# Side-chain replacements in a nanobody against an Entomomonas DUF1353 protein

The target is a DUF1353 domain-containing protein from Entomomonas.

Target sequence: MPFLNDLILKVIPNGTWQLAEPLTYDHPKYGLINVPSGFTTDLASIPRIAWRIVNPSTPGTRRPAVIHDYIYNHLTHRFGRKQADKIFYDALRECGTNYLLANSMYFAVRIGGKGSWQD

Starting nanobody, numbered sequentially along the chain: QVQLQESGGGLVQPGGSLRLSCIASGRTSGITQMGWFRQVPGKERTFVSGINLYSGSSYYVNSVKGRFTISRDRAKNTVYLQMNSLKPEDTAVYYCAAVDELNDESYWGQGTQVTVSS

Computed backbone of the complex, before any changes:
């Protein structure tokens, strides 16, 4: 429902991943957020403090992480950082991340994410 | 303007315990969450534990669940981290952090060293 498609990644040289297909998230307040095919991510570009809370294999975390990373790197003119972090929280909850875990992830990006914000 | 002051770090043997404290002072009315991060030299700070000051909901990284307990005293603007069954891999500088949702700010303390060594 909130995500229109699954995350499809291909491995590229140097251990990074590239979206093979677009990823679209339909946020209840902000509408559609599209991550284009070809977007490159190392899945660790979310602040490293967040990965100690969950690993990349935890169900329901990868798509929210990709959305967050894309906003941080490419949509800083559309969103403020607090909005981006709240979108991340909302996406986690919609993908089945429980309240406590989603809040811990939110806390982590609020505290640790500023240095990754590409304004 | 918020200042965070950590205390309670030190040297302890494996299996031992320490209790860290962090007191927030200044314009603290907007602080909604506080927590602990740790840093090993040459590595980035990583999340340890956090707590929502209003609900009391607490969160932990998996490696410390069952060994560490975060708690709060809202009247004193203080959070505590009780660290039990300490292991050498818990050795790090521990930093207190706070989120001020009213003013869209975040704050770090100065850090306190925890060393777990025989």
């Amino acid at each position: 429902m909130p995500f229109l498609n699954d995350l499809i990644l291909k491995v590229i040289p140097n251990g990074t991943w590239q979206l093979a297909e677009p990823l679209t998230y339909d946020h209840p307040k902000y509408g559609l957020i599209n991550v284009p095919s070809g977007f490159t991510t190392d899945l660790a570009s979310i602040p490293r403090i967040a990965w100690r809370i969950v690993n990349p294999s935890t169900p329901g975390t990868r798509r929210p992480a990709v959305i967050h990373d894309y906003i941080y790197n490419h949509l800083t003119h559309r969103f403020g950082r607090k909005q981006a972090d709240k979108i991340f929280y909302d996406a986690l909850r919609e993908c089945g991340t429980n309240y406590l875990l989603a809040n811990s992830m939110y806390f982590a990006v609020r505290i640790g994410g500023k240095g990754s914000w590409q304004d | 303007q918020v200042q965070l002051q950590e205390s309670g770090g030190g040297l302890v043997q494996p299996g031992g315990s320490l209790r860290l404290s962090c007191i927030a002072s200044g314009r603290t009315s907007g602080i909604t969450q506080m927590g602990w991060f740790r840093q090993v030299p040459g590595k980035e700070r990583t999340f340890v534990s956090g707590i929502n000051l209003y609900s009391g909901s607490s969160y932990y990284v998996n490696s410390v669940k069952g060994r560490f307990t975060i708690s709060r005293d809202r009247a004193k603007n203080t959070v505590y981290l009780q660290m039990n069954s300490l292991k050498p891999e818990d050795t790090a500088v521990y930093y207190c952090a706070a989120v001020d949702e009213l003013n869209d700010e975040s704050y770090w303390g100065q850090g306190t060293q925890v060393t777990v060594s025989s």

All structures and binding effects here are computational predictions that only experiments could confirm.

## 1. Positions 97 and 104

Replacing A with P at position 97 and D with K at position 104, both in CDR3, is expected to hurt. Originally, binder A97 rests against target I111, while binder D104 touches target K82 and forms a salt bridge with R110. The mutant cannot be placed reliably. Charge repulsion or proline's backbone constraint could be responsible, and the starting sequence remains the working design.

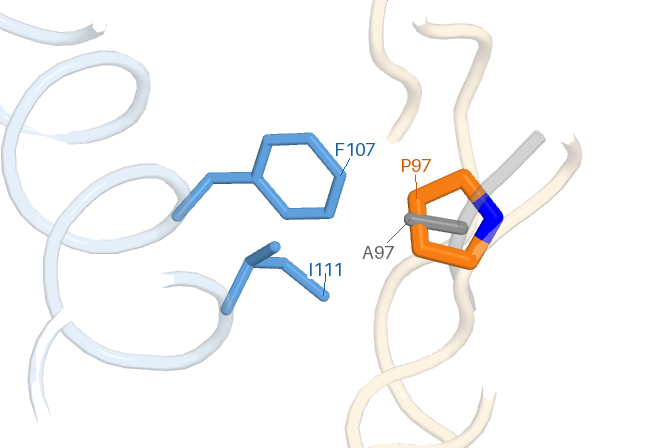
A to P at position 97 near target F107 and I111, with the old side chain gray, the new one orange and target residues blue. The close-ups each come from a single predicted structure, whose polar contacts are dashed; the text goes by what most predictions agree on, which may be fewer bonds.

## 2. Position 105

Changing E to D at position 105 in CDR3 leaves the ranking about level. Binder E105 has no stable partner, whereas D105 pairs with target K114. Meanwhile, binder Y59 loses contact with target L100, possibly offsetting that gain. The replacement is not kept.

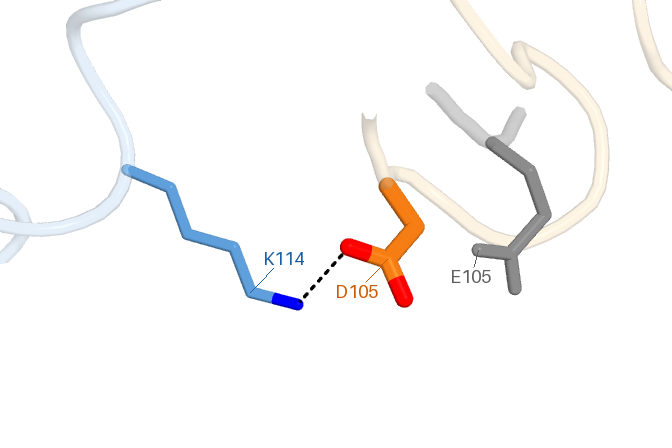
E to D at position 105, with target K114.

## 3. Positions 33 and 97

The mutant with Q to Y at position 33 in CDR1 and A to V at position 97 ranks lower. The original residues lie against target F107 and I111, respectively. Both replacements add bulk and may crowd this helical surface, but no dependable binding geometry emerges to show it. Neither is retained.

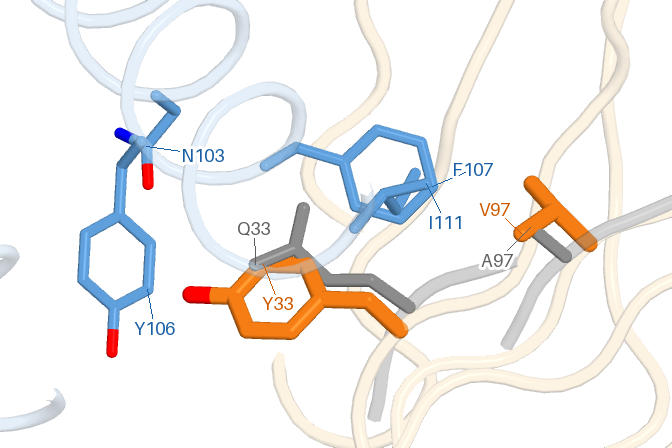
Q to Y at position 33 and A to V at position 97, with target N103, Y106, F107 and I111.

## 4. Positions 33 and 59

For Q to F at position 33 with Y to L at position 59 in CDR2, the predicted effect is negative. In the working design, Q33 meets target F107, and Y59 spans target L100, N103 and S104. Leucine may cover that patch less well than an aromatic ring, although the mutant's placement is uncertain and either replacement could be at fault. Both are dropped.

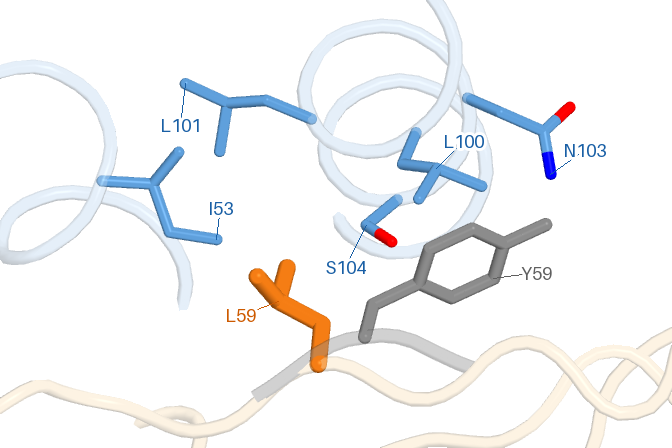
Y to L at position 59, with target I53, L100, L101, N103 and S104.

## 5. Position 97

On its own, A to M at position 97 is expected to hurt and is discarded. Alanine's methyl group fits against target I111, while the methionine mutant has no well-defined position on the target. The site probably lacks room for a long side chain, even a hydrophobic one.

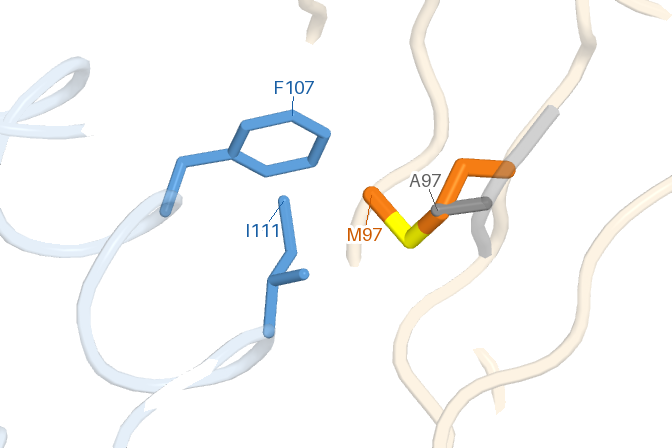
A to M at position 97, with target F107 and I111.

## 6. Position 57

S to N at position 57 in CDR2 has an essentially neutral predicted effect. Serine only grazes target Y99 and L100, whereas asparagine lies against Y99 and hydrogen-bonds to it. The bond may merely substitute for one to water. The working design keeps serine.

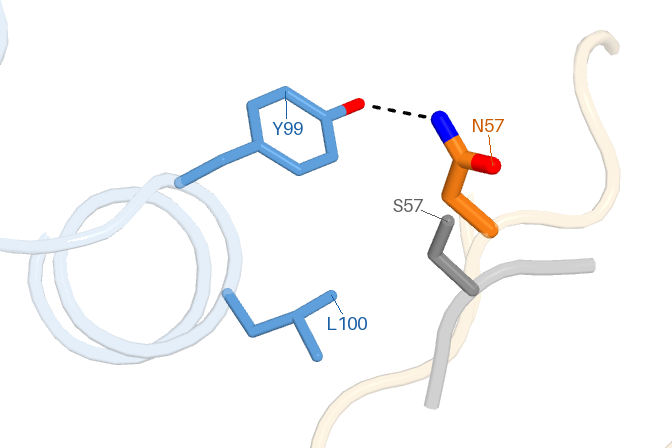
S to N at position 57, with target Y99 and L100.

## 7. Positions 57 and 97

Combining S to R at position 57 with A to S at position 97 lowers the ranking. A charge replaces the light contact with target Y99 and L100, and a hydroxyl joins the carbon that meets target I111. Either could suit these largely nonpolar surroundings poorly, but the modelled complex is too uncertain to tell. Neither is adopted.

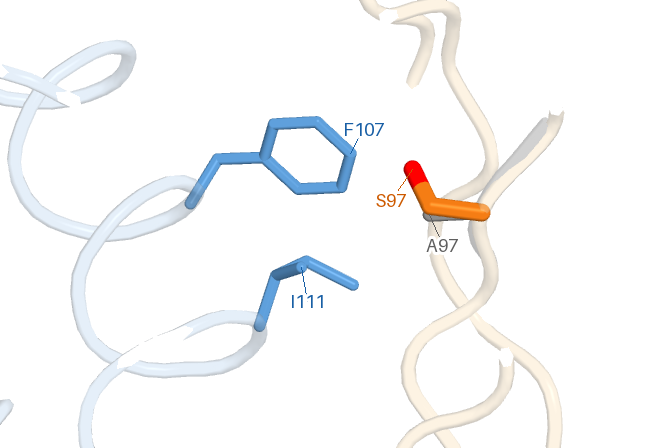
A to S at position 97, with target F107 and I111.

## 8. Position 101

E to D at position 101 in CDR3 is expected to help, and this mutant becomes the working design. Binder E101 makes a salt bridge and a backbone hydrogen bond with target K82. D101 gives up the hydrogen bond but rests against K82 and forms salt bridges with both K82 and R110.

Nearby, binder D104 gains a salt bridge with target R81 and a backbone hydrogen bond with K114, and binder E105 pairs with K114. The shorter acid appears to seat the whole loop better against this basic patch.

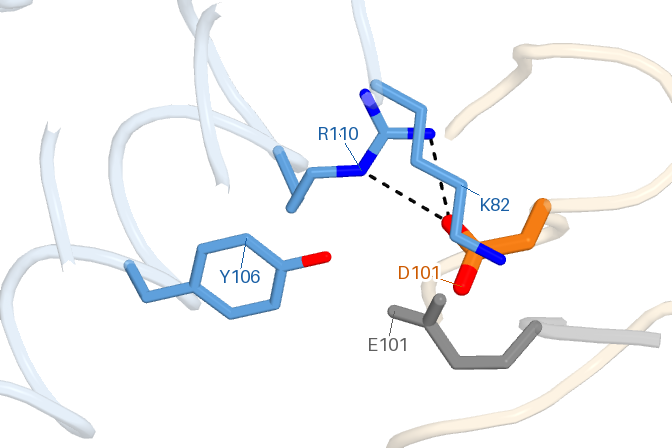
E to D at position 101, with target K82, Y106 and R110.

## 9. Position 104

The predicted effect of D to S at position 104 is strongly negative. Aspartate links target R81 and R110 through salt bridges and makes a backbone hydrogen bond with K114. Neutral serine cannot supply that charge pairing, which likely explains why the mutant has no reliable fit. D104 stays.

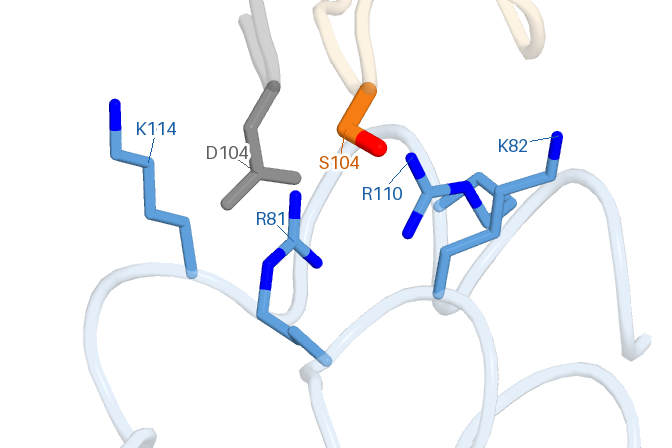
D to S at position 104, with target R81, K82, R110 and K114.

## 10. Positions 57 and 105

With S to F at position 57 and E to D at position 105, the mutant ranks higher and becomes the working design. Where serine brushes target Y99, phenylalanine lies across Y99, L100 and N103. Binder D105 preserves the salt bridge to target K114, and binder D104 now also presses against target R81. The ring's broader coverage is a plausible cause, given the neutral result for D105 earlier, but neither replacement is tested alone in this background.

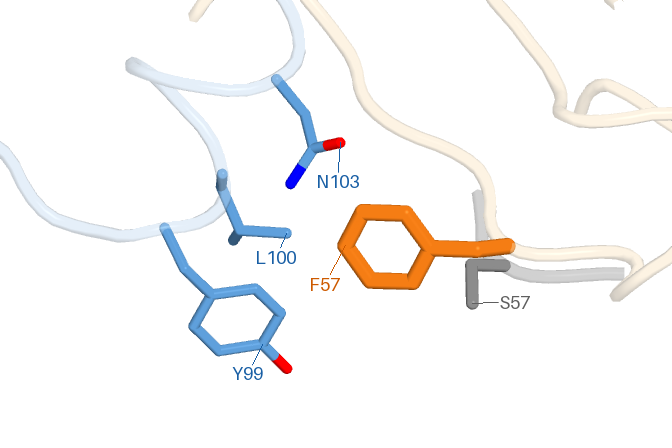
S to F at position 57, with target Y99, L100 and N103.

## 11. Positions 97 and 104

Together, A to Y at position 97 and D to R at position 104 are expected to hurt badly. A large ring replaces an alanine that lightly touches target F107 and I111, and a positive charge replaces the acid held by target R81 and R110. No credible complex is predicted. Crowding and repulsion may both contribute, and the pair is rejected.

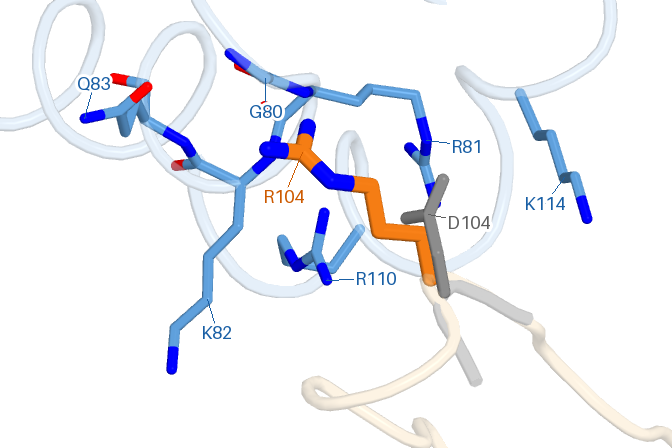
D to R at position 104, overlaid on the working design's pose, with target G80, R81, K82, Q83, R110 and K114.

## 12. Position 104

The mutant with D to G at position 104 ranks far lower and is set aside. Glycine has no side chain to engage target R81 and R110, and its flexibility may also unsettle the backbone hydrogen bond with K114. As with serine, the placement is unreliable, again suggesting that the carboxylate anchors the loop.

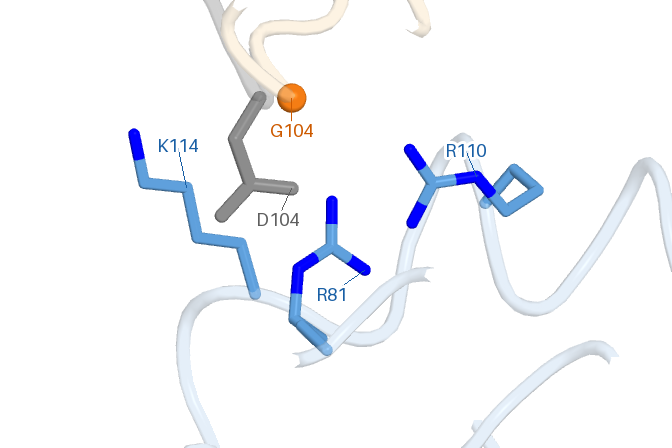
D to G at position 104, overlaid on the working design's pose, with target R81, R110 and K114.

## 13. Positions 33 and 57

Q to W at position 33 plus F to L at position 57 has a large negative predicted effect. Tryptophan may be too bulky where glutamine meets target F107, and leucine lacks the flat ring that covers target Y99, L100 and N103. The mutant's contacts are undetermined and the two effects inseparable. The working design is unchanged.

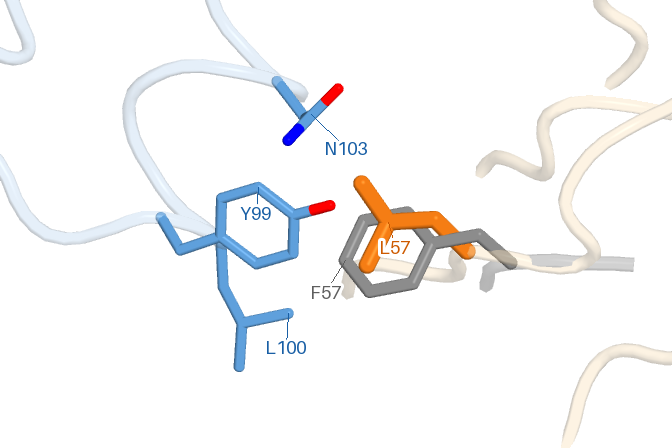
F to L at position 57, with target Y99, L100 and N103.

## 14. Positions 33 and 58

Q to D at position 33 with S to V at position 58 in CDR2 is expected to help, and both are carried forward. Binder D33 keeps the contact with target F107, and V58, like serine, only skims target L100. Binder Y60 gains contact with L100 as F57 loses it. These small shifts do not clearly explain the improvement or assign it to either replacement.

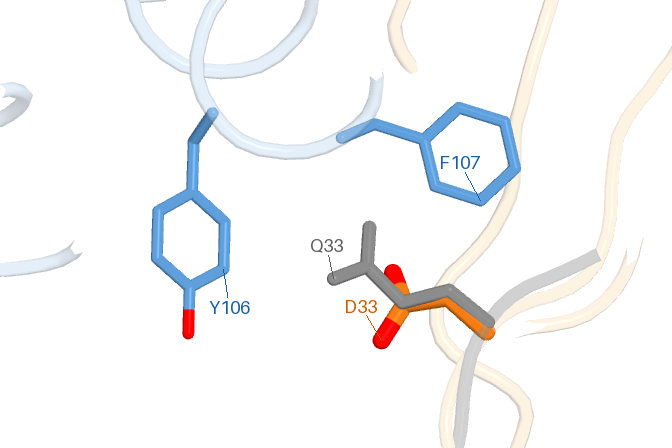
Q to D at position 33, with target Y106 and F107.

## 15. Positions 33 and 35

Changing D to N at position 33 and G to F at position 35, both in CDR1, sends the ranking sharply down. Binder D33 sits against target F107, which G35 just reaches. A ring at position 35 could take up space that F107 needs, but the mutant's orientation is unresolved and the lost charge may also matter. Neither replacement is kept.

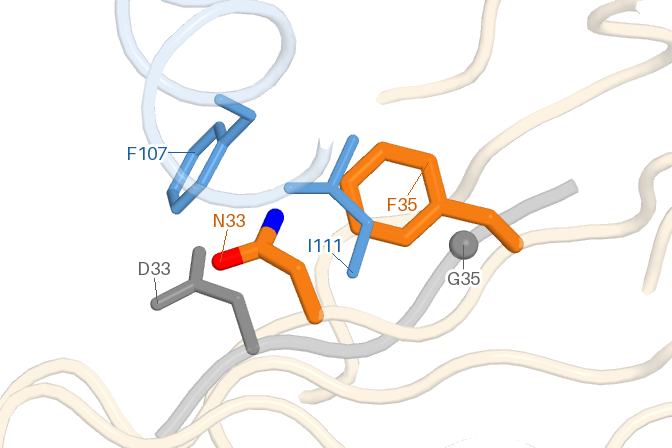
D to N at position 33 and G to F at position 35, with target F107 and I111.

## 16. Positions 57 and 104

The predicted effect of F to V at position 57 with D to E at position 104 is markedly negative. Valine offers less surface than the ring that meets target N103. Glutamate keeps the charge but may be too long for aspartate's arrangement with target R81, R110 and K114. With no trustworthy model of the complex, the cause stays open, and the mutant is discarded.

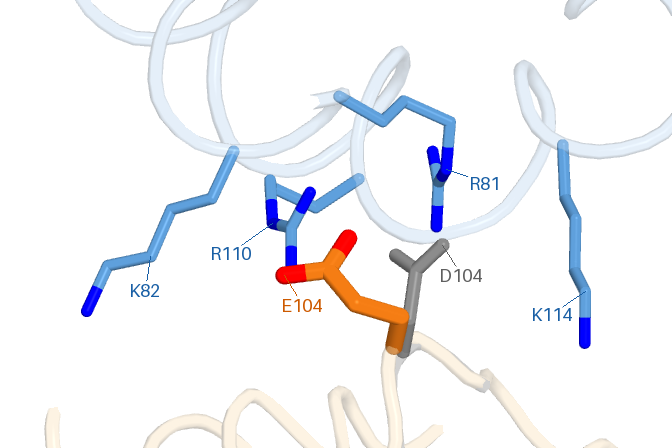
D to E at position 104, with target R81, K82, R110 and K114.

## Final design

Mutant 14 is the best overall, ranking far above the start with a confidently predicted interface. It carries Q to D at position 33, S to F at position 57, S to V at position 58, and E to D at positions 101 and 105.

Final sequence: QVQLQESGGGLVQPGGSLRLSCIASGRTSGITDMGWFRQVPGKERTFVSGINLYSGFVYYVNSVKGRFTISRDRAKNTVYLQMNSLKPEDTAVYYCAAVDDLNDDSYWGQGTQVTVSS

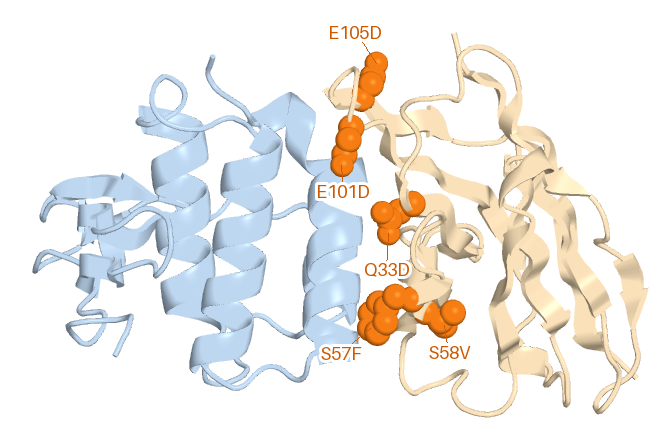
The final complex, with the target pale blue, the binder pale orange and side chains that differ from the start as orange spheres.

## What the target wants from a binder

The predictions favor short acidic side chains in CDR3 facing the target's basic helical residues. Binder D101 pairs with target K82 and R110, and binder D104 with R81 and R110. These positions have the clearest support from single replacements.

They also favor nonpolar coverage around target F107 and I111, supplied by binder F37, F47, A97, V99 and W108, with binder S106 hydrogen-bonding to the I111 backbone. Aromatic binder residues F57, Y59 and Y60 cover the neighboring patch of target L100, N103 and S104, while binder E44 and T46 meet target R48 and R52. Many of these residues are never varied, so their roles rest on modelled contacts alone.

The predictions argue against removing the acid at binder position 104 or replacing alanine at 97. On the weaker evidence of paired replacements, they also disfavor aromatic rings at 33 or 35, smaller aliphatic residues in place of the rings at 57 or 59, and a longer acid at 104.